# A helical minibinder on the ribonuclease P protein

The starting design was a 65-residue minibinder that laid its first two helices, and the loop between them, against the ribonuclease P protein component from Rhodospirillales. All structures and outcomes here were computed, with a model's assessment of the interface standing in for any experiment.

Target sequence: MARKNENQLLNTIKKRADFLKASKTRCKYVAPSLIVQSREHTSDEIKIIGSLSSRVGFTVSKKVGNSVVRNRVKRRLRAAARSLMPKYSMPNHDIVIIGRKKAVEKTFTEISIDLKKALLNLSHQ

Starting binder sequence: MDKEELLDILDAHFDGGDESVEELEEFFLEATKGESKELLKEVLKEIEDMPEEVQKAIEKAIEEQ

Computed backbone of the complex, before any changes:
């Protein structure tokens, strides 16, 4: 029987307020297909969320296209994050991954390379 | 940060015309803290066709920097 912790589901940011907190951060990495913002949890948040937690949110610029196109980009970002974040997690951080217009034309491999670079860069700050 | 990066962040986090001016003002002030007024002025030029509340939020941020 598969254990629940072997599921590749990400711990996700649910509240708009938490997306908005991340929107104001200066800790970010900009790549052609995406931007990643990071925000460290406060001491009070750690008490609620749990120590060493990493949460991820996904959003897409409206410039990317209509809802069908934006949802496709978002699905590809989630897939890249599921693949990369178990190894490149950001403990005690909220991470927001923003899809850019160029993500529409990029391959999944190119998107994954951009995300890997972002996670490595942000984890060393 | 350049203007396209800021616009991508704005557009990703603010979905429509229902956001409060205060949320937008806070976004511009905090996200561009330490940037020059030139960045915000460049963004203002690029968004003339956006909703008026977005333009007012940027104008307020320019005044407060």

The binder's first helix crossed the target's strands, bringing Ile9 and Ala12 against target Ile98, and Asp8 and Asp11 to a basic edge around target Lys62, Lys63 and Arg100. The loop and second helix followed the target helix running from Arg16 to Lys24. Each trial altered the template, meaning the best design so far.

## The basic edge and the second helix

In the first trial, L7D/D15F underperformed the template in silico by a wide margin. Binder Leu7, in the first helix, had only grazed target Lys63, and Asp15, in the loop, had grazed Lys62. The variant could not be placed reliably on the target, a loss that such slight contacts did not explain.

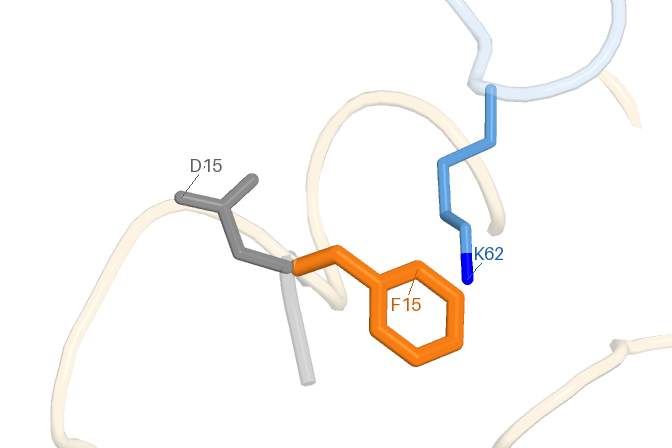
The D15F change near target Lys62, with the old side chain gray, the new one orange and target residues blue. Throughout, dashed lines are the polar contacts of just the one model drawn; the text follows the consensus of the predictions, so the two can differ.

E26Q/F27K also underperformed heavily in silico. In the binder's second helix, Glu26 had formed a salt bridge with target Lys24, and Phe27 had rested against Ser23. Neutralizing the acid and putting a positive charge near a basic helix could each have hurt, and no dependable pose emerged.

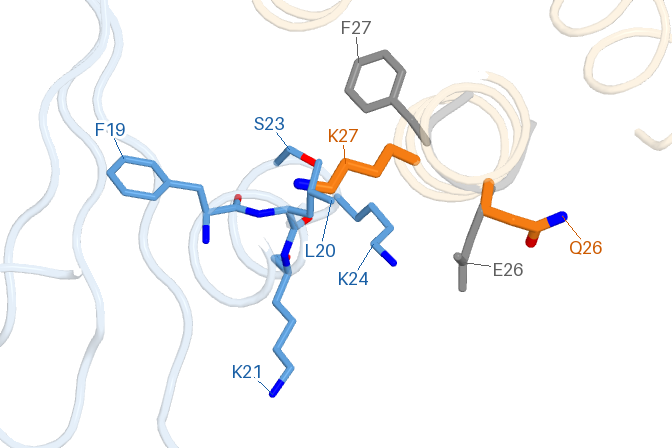
E26Q/F27K laid onto the earlier design's pose, beside target Phe19, Leu20, Ser23 and Lys24.

## The first helix across the strands

With E5K/H13L, the design underperformed sharply in silico. Binder Glu5 had lain against target Val30. His13, at the end of the first helix, had nestled against target Phe19 and Ser23, hydrogen bonding to Gln37 and, through its backbone, to Arg16. Leucine cannot make the side-chain bond, and lysine reversed a charge, but the uncertain pose left their shares unresolved.

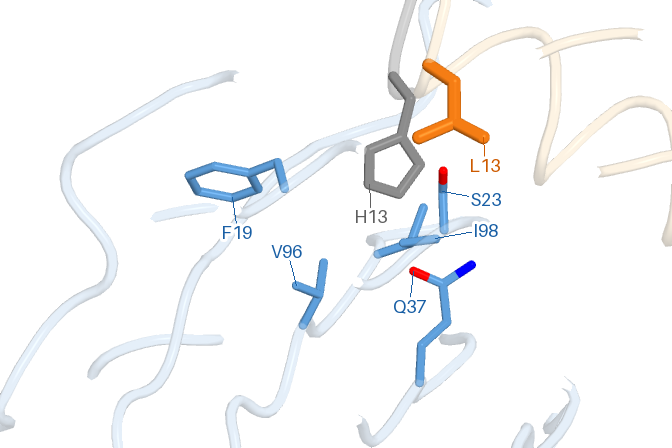
H13L among target Phe19, Ser23, Gln37, Val96 and Ile98.

D8K/D11N underperformed the template severely in silico. Binder Asp8 had made salt bridges with target Lys63 and Arg100, while Asp11 had hydrogen bonded to Ser61 and the backbone of Lys62 and Lys63. No secure placement was found, perhaps because Lys8 would face its own charge.

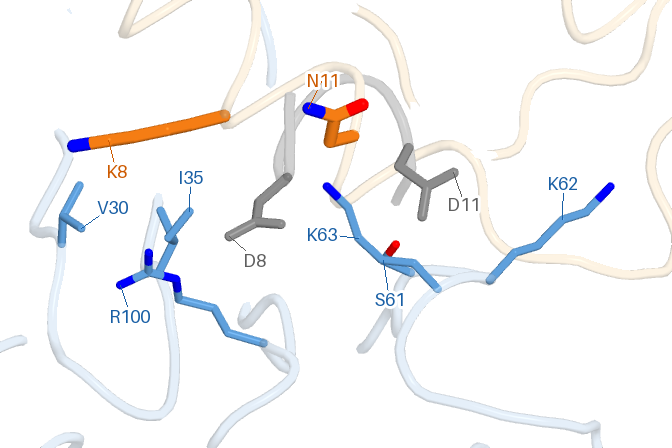
D8K/D11N beside target Ser61, Lys62, Lys63 and Arg100.

The next trial, I9V/F27Y, underperformed greatly in silico. Binder Ile9 had fitted against target Lys28 and Ile98, and Phe27 against Ser23. Removing a methylene from one and adding a hydroxyl to the other left the docking uncertain, suggesting a close fit at one or both sites.

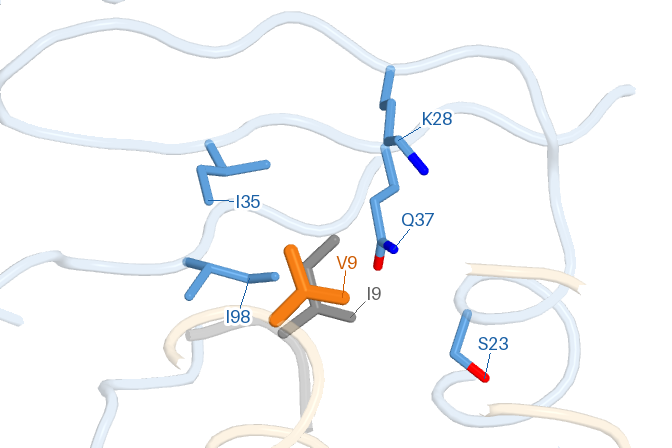
I9V near target Lys28, Ile35 and Ile98.

D8S/F27L likewise underperformed by a long way in silico, with no trustworthy pose. Serine could not reproduce binder Asp8's salt bridges to target Lys63 and Arg100, and leucine lacked the flat ring that Phe27 had presented to Ser23. Either loss may have mattered.

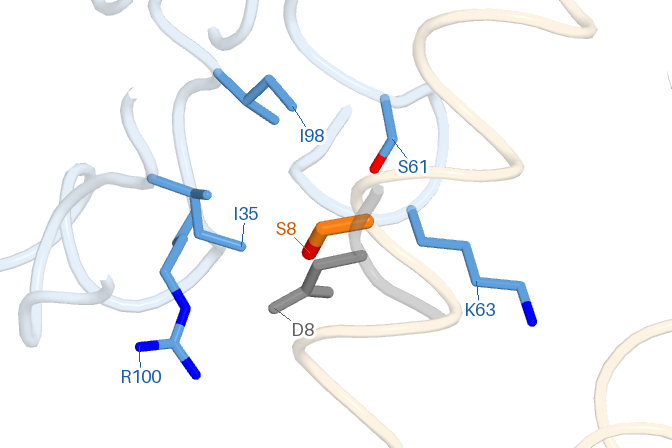
D8S near target Ser61, Lys63 and Arg100.

For I9F/E30K, the result was marked underperformance in silico. Phenylalanine may have crowded the space binder Ile9 had occupied against target Lys28 and Ile98. In the second helix, lysine replaced an acid that had lain along target Lys24, inviting repulsion. Without a clear pose, both readings remained inferences.

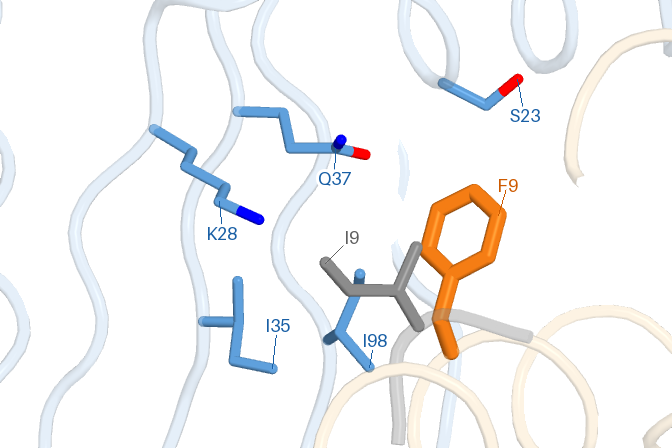
I9F near target Lys28, Ile35 and Ile98.

E5Q/L7F performed about level with the template in silico and was not kept. Binder Gln5 leaned on target Val30 as glutamate had, so that contact evidently needed no charge. Phe7 made no lasting target contact, giving up only leucine's faint brush with Lys63.

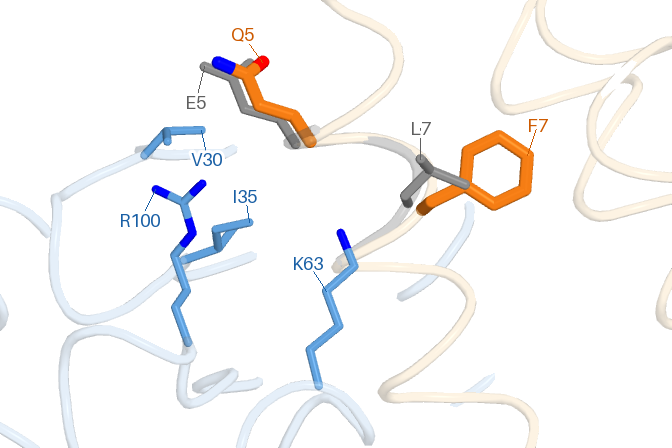
E5Q/L7F near target Val30, Lys63 and Arg100.

## The end of the first helix and its flanking loops

H13Y underperformed the starting design in silico. Tyrosine offered a ring and a hydrogen-bonding group, as binder His13 had to target Phe19, Ser23 and Gln37, yet the complex was not modelled convincingly. The larger ring may have suited the site less well.

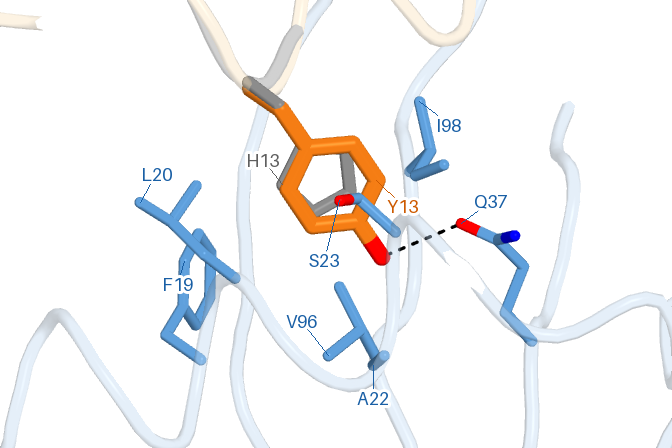
H13Y among target Phe19, Ser23, Gln37, Val96 and Ile98.

D11M outperformed the starting design in silico and became the template. Binder Met11 gave up aspartate's side-chain hydrogen bonds, kept a main-chain bond with target Lys62, and lay against Lys62 and Lys63. Lysine has a long hydrocarbon stem beneath its charge, and methionine probably gained by covering it. Nearby, binder Glu4 acquired a salt bridge with Lys63 and Asp8 settled against Ser61, while binder Lys33 now sat close to the like-charged target Arg26.

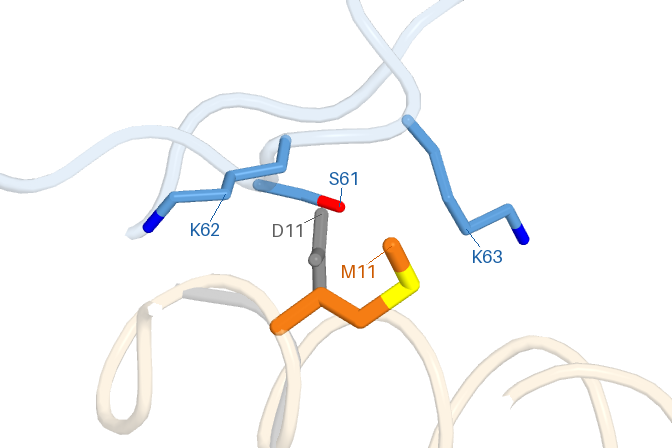
D11M beside target Ser61, Lys62 and Lys63.

Added to this template, D8F/F14H underperformed substantially in silico. Binder Asp8 had been hydrogen bonding to target Ser61 as well as pairing with Lys63 and Arg100, none of which a phenyl ring could do. In the loop, histidine offered target Leu20 a more polar partner than Phe14. The variant had no well-defined pose to separate these effects.

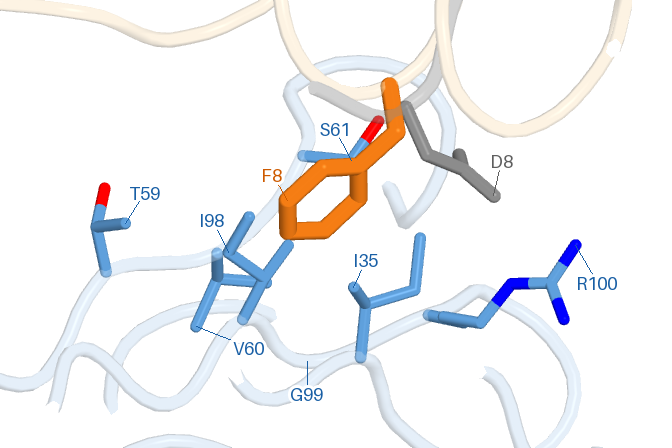
D8F laid onto the earlier design's pose, near target Thr59, Ser61, Ile98 and Arg100.

H13L, now without a partner change, underperformed the Met11 template badly in silico. Replacing binder His13 was thus enough to make the placement unreliable. A branched aliphatic side chain presumably could not substitute for a compact ring that both met target Phe19 and hydrogen bonded to Gln37.

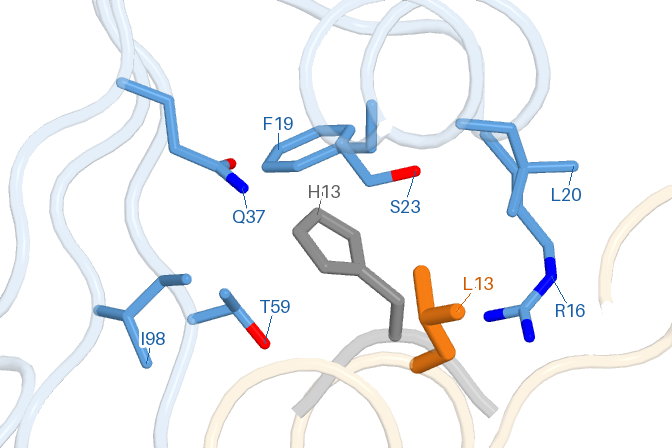
H13L near target Arg16, Phe19, Ser23 and Gln37.

K33E underperformed steeply in silico. Binder Lys33, in the loop after the second helix, had lain against target Arg26 despite their like charges. Glutamate might have formed a salt bridge but scarcely reached the arginine. Elsewhere, binder Phe14 left target Leu20 and made a backbone hydrogen bond to Lys62, while Asp15 paired with Arg16 and Ile9 reached Ile35. The lost contacts apparently outweighed the gains, though why the distant loop rearranged was unclear.

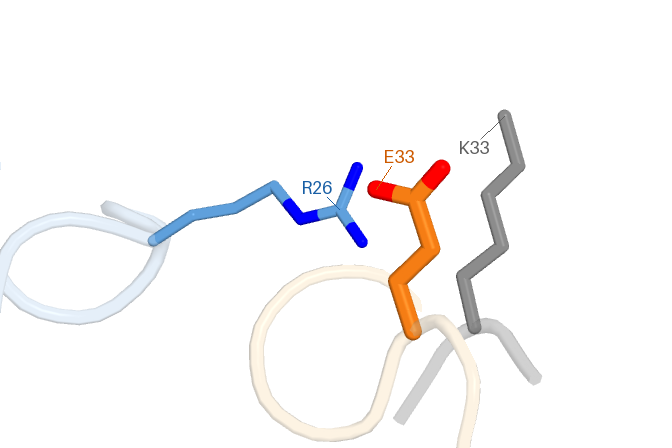
K33E beside target Arg26.

The pair A12K/D15P strongly underperformed in silico and yielded no credible pose. Binder Ala12 had sat against target Ile98 with its backbone hydrogen bonded to Thr59, probably leaving little room for lysine. Proline may also have constrained the loop where Asp15 had touched target Lys62.

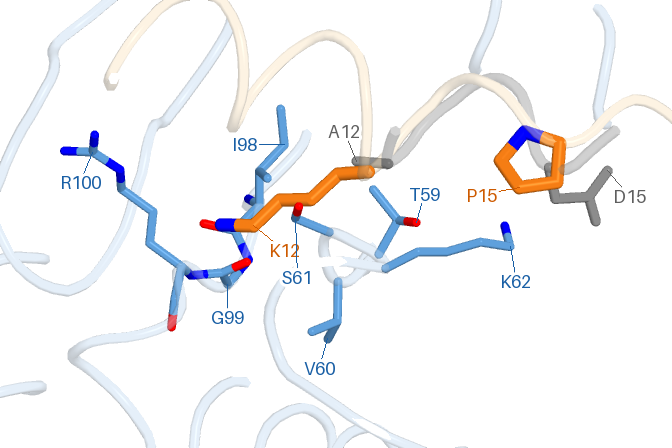
A12K/D15P laid onto the earlier design's pose, near target Thr59, Lys62 and Ile98.

Tried on the Met11 template, H13Y underperformed in silico by a large margin. Here binder Tyr13 kept the hydrogen bond to target Gln37 and the contacts with Phe19 and Ser23, and extended to Val96 and Ile98. However, the backbone bond to Arg16 disappeared, and binder Lys33 lost touch with Arg26. The bigger ring may have filled its site at the cost of displacing the binder.

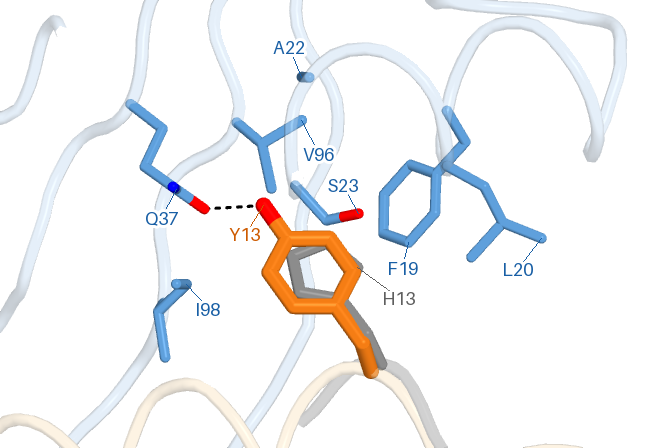
H13Y surrounded by target Phe19, Ser23, Gln37, Val96 and Ile98.

## The first helix near Val30 and Arg100

E5D/L10F outperformed the template in silico, and both changes were kept. Binder Asp5 preserved the contact with target Val30 and added a salt bridge to Arg100, while Ile9 gained contact with Ile35. Neither Leu10 nor Phe10 touched the target consistently, so any effect there was probably indirect. The salt bridge was a plausible source of the gain, but neither change was tested alone.

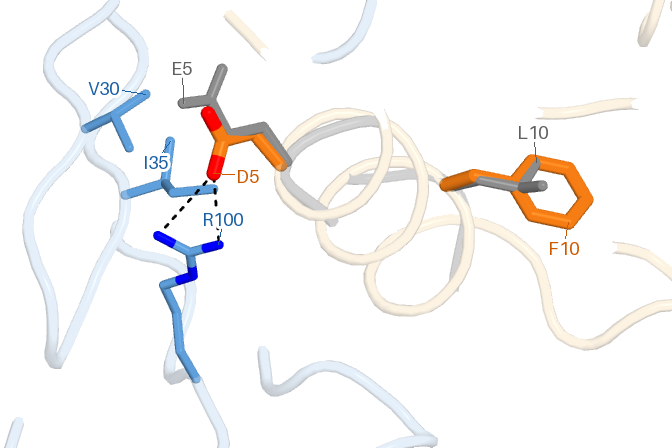
E5D/L10F with target Val30, Ile35 and Arg100.

## The whole interface

The best design overall carried E5D/L10F/D11M. It far outperformed the starting design in silico, and its interface was predicted with confidence.

Final binder sequence: MDKEDLLDIFMAHFDGGDESVEELEEFFLEATKGESKELLKEVLKEIEDMPEEVQKAIEKAIEEQ

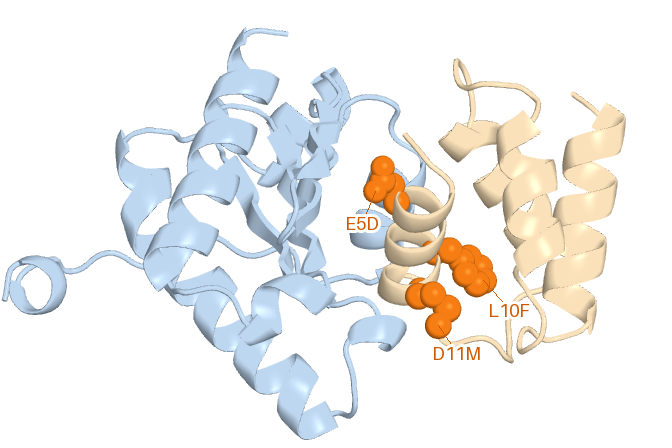
The final complex, with the target pale blue, the binder pale orange and the side chains that differ from the start as orange spheres.

The predictions favored a binder that met this target's basic edge with both charge and hydrocarbon: acids at binder positions 4, 5 and 8 for target Lys63 and Arg100, and methionine at 11 along Lys62 and Lys63. Over the strands, the best design kept a medium-sized Ile9 and a small Ala12 against target Ile98, with Phe10 behind the interface. Against the target's helix, it held Phe14 on Leu20, Phe27 on Ser23, Glu19 at Arg16, and Glu26 and Glu30 at Lys24. Most of these positions were altered only in pairs or not at all, so their individual importance remained uncertain.

The firmest preferences came from single changes: methionine over aspartate at binder position 11, histidine over leucine or tyrosine at 13, and lysine over glutamate at 33. More tentatively, the predictions argued against losing Asp8, resizing Ile9, enlarging Ala12, replacing Phe27 or adding lysines opposite the target's basic patches. They also cautioned against choosing a residue by charge alone, since at positions 11 and 33 an acid was the less favored partner for a basic part of the target.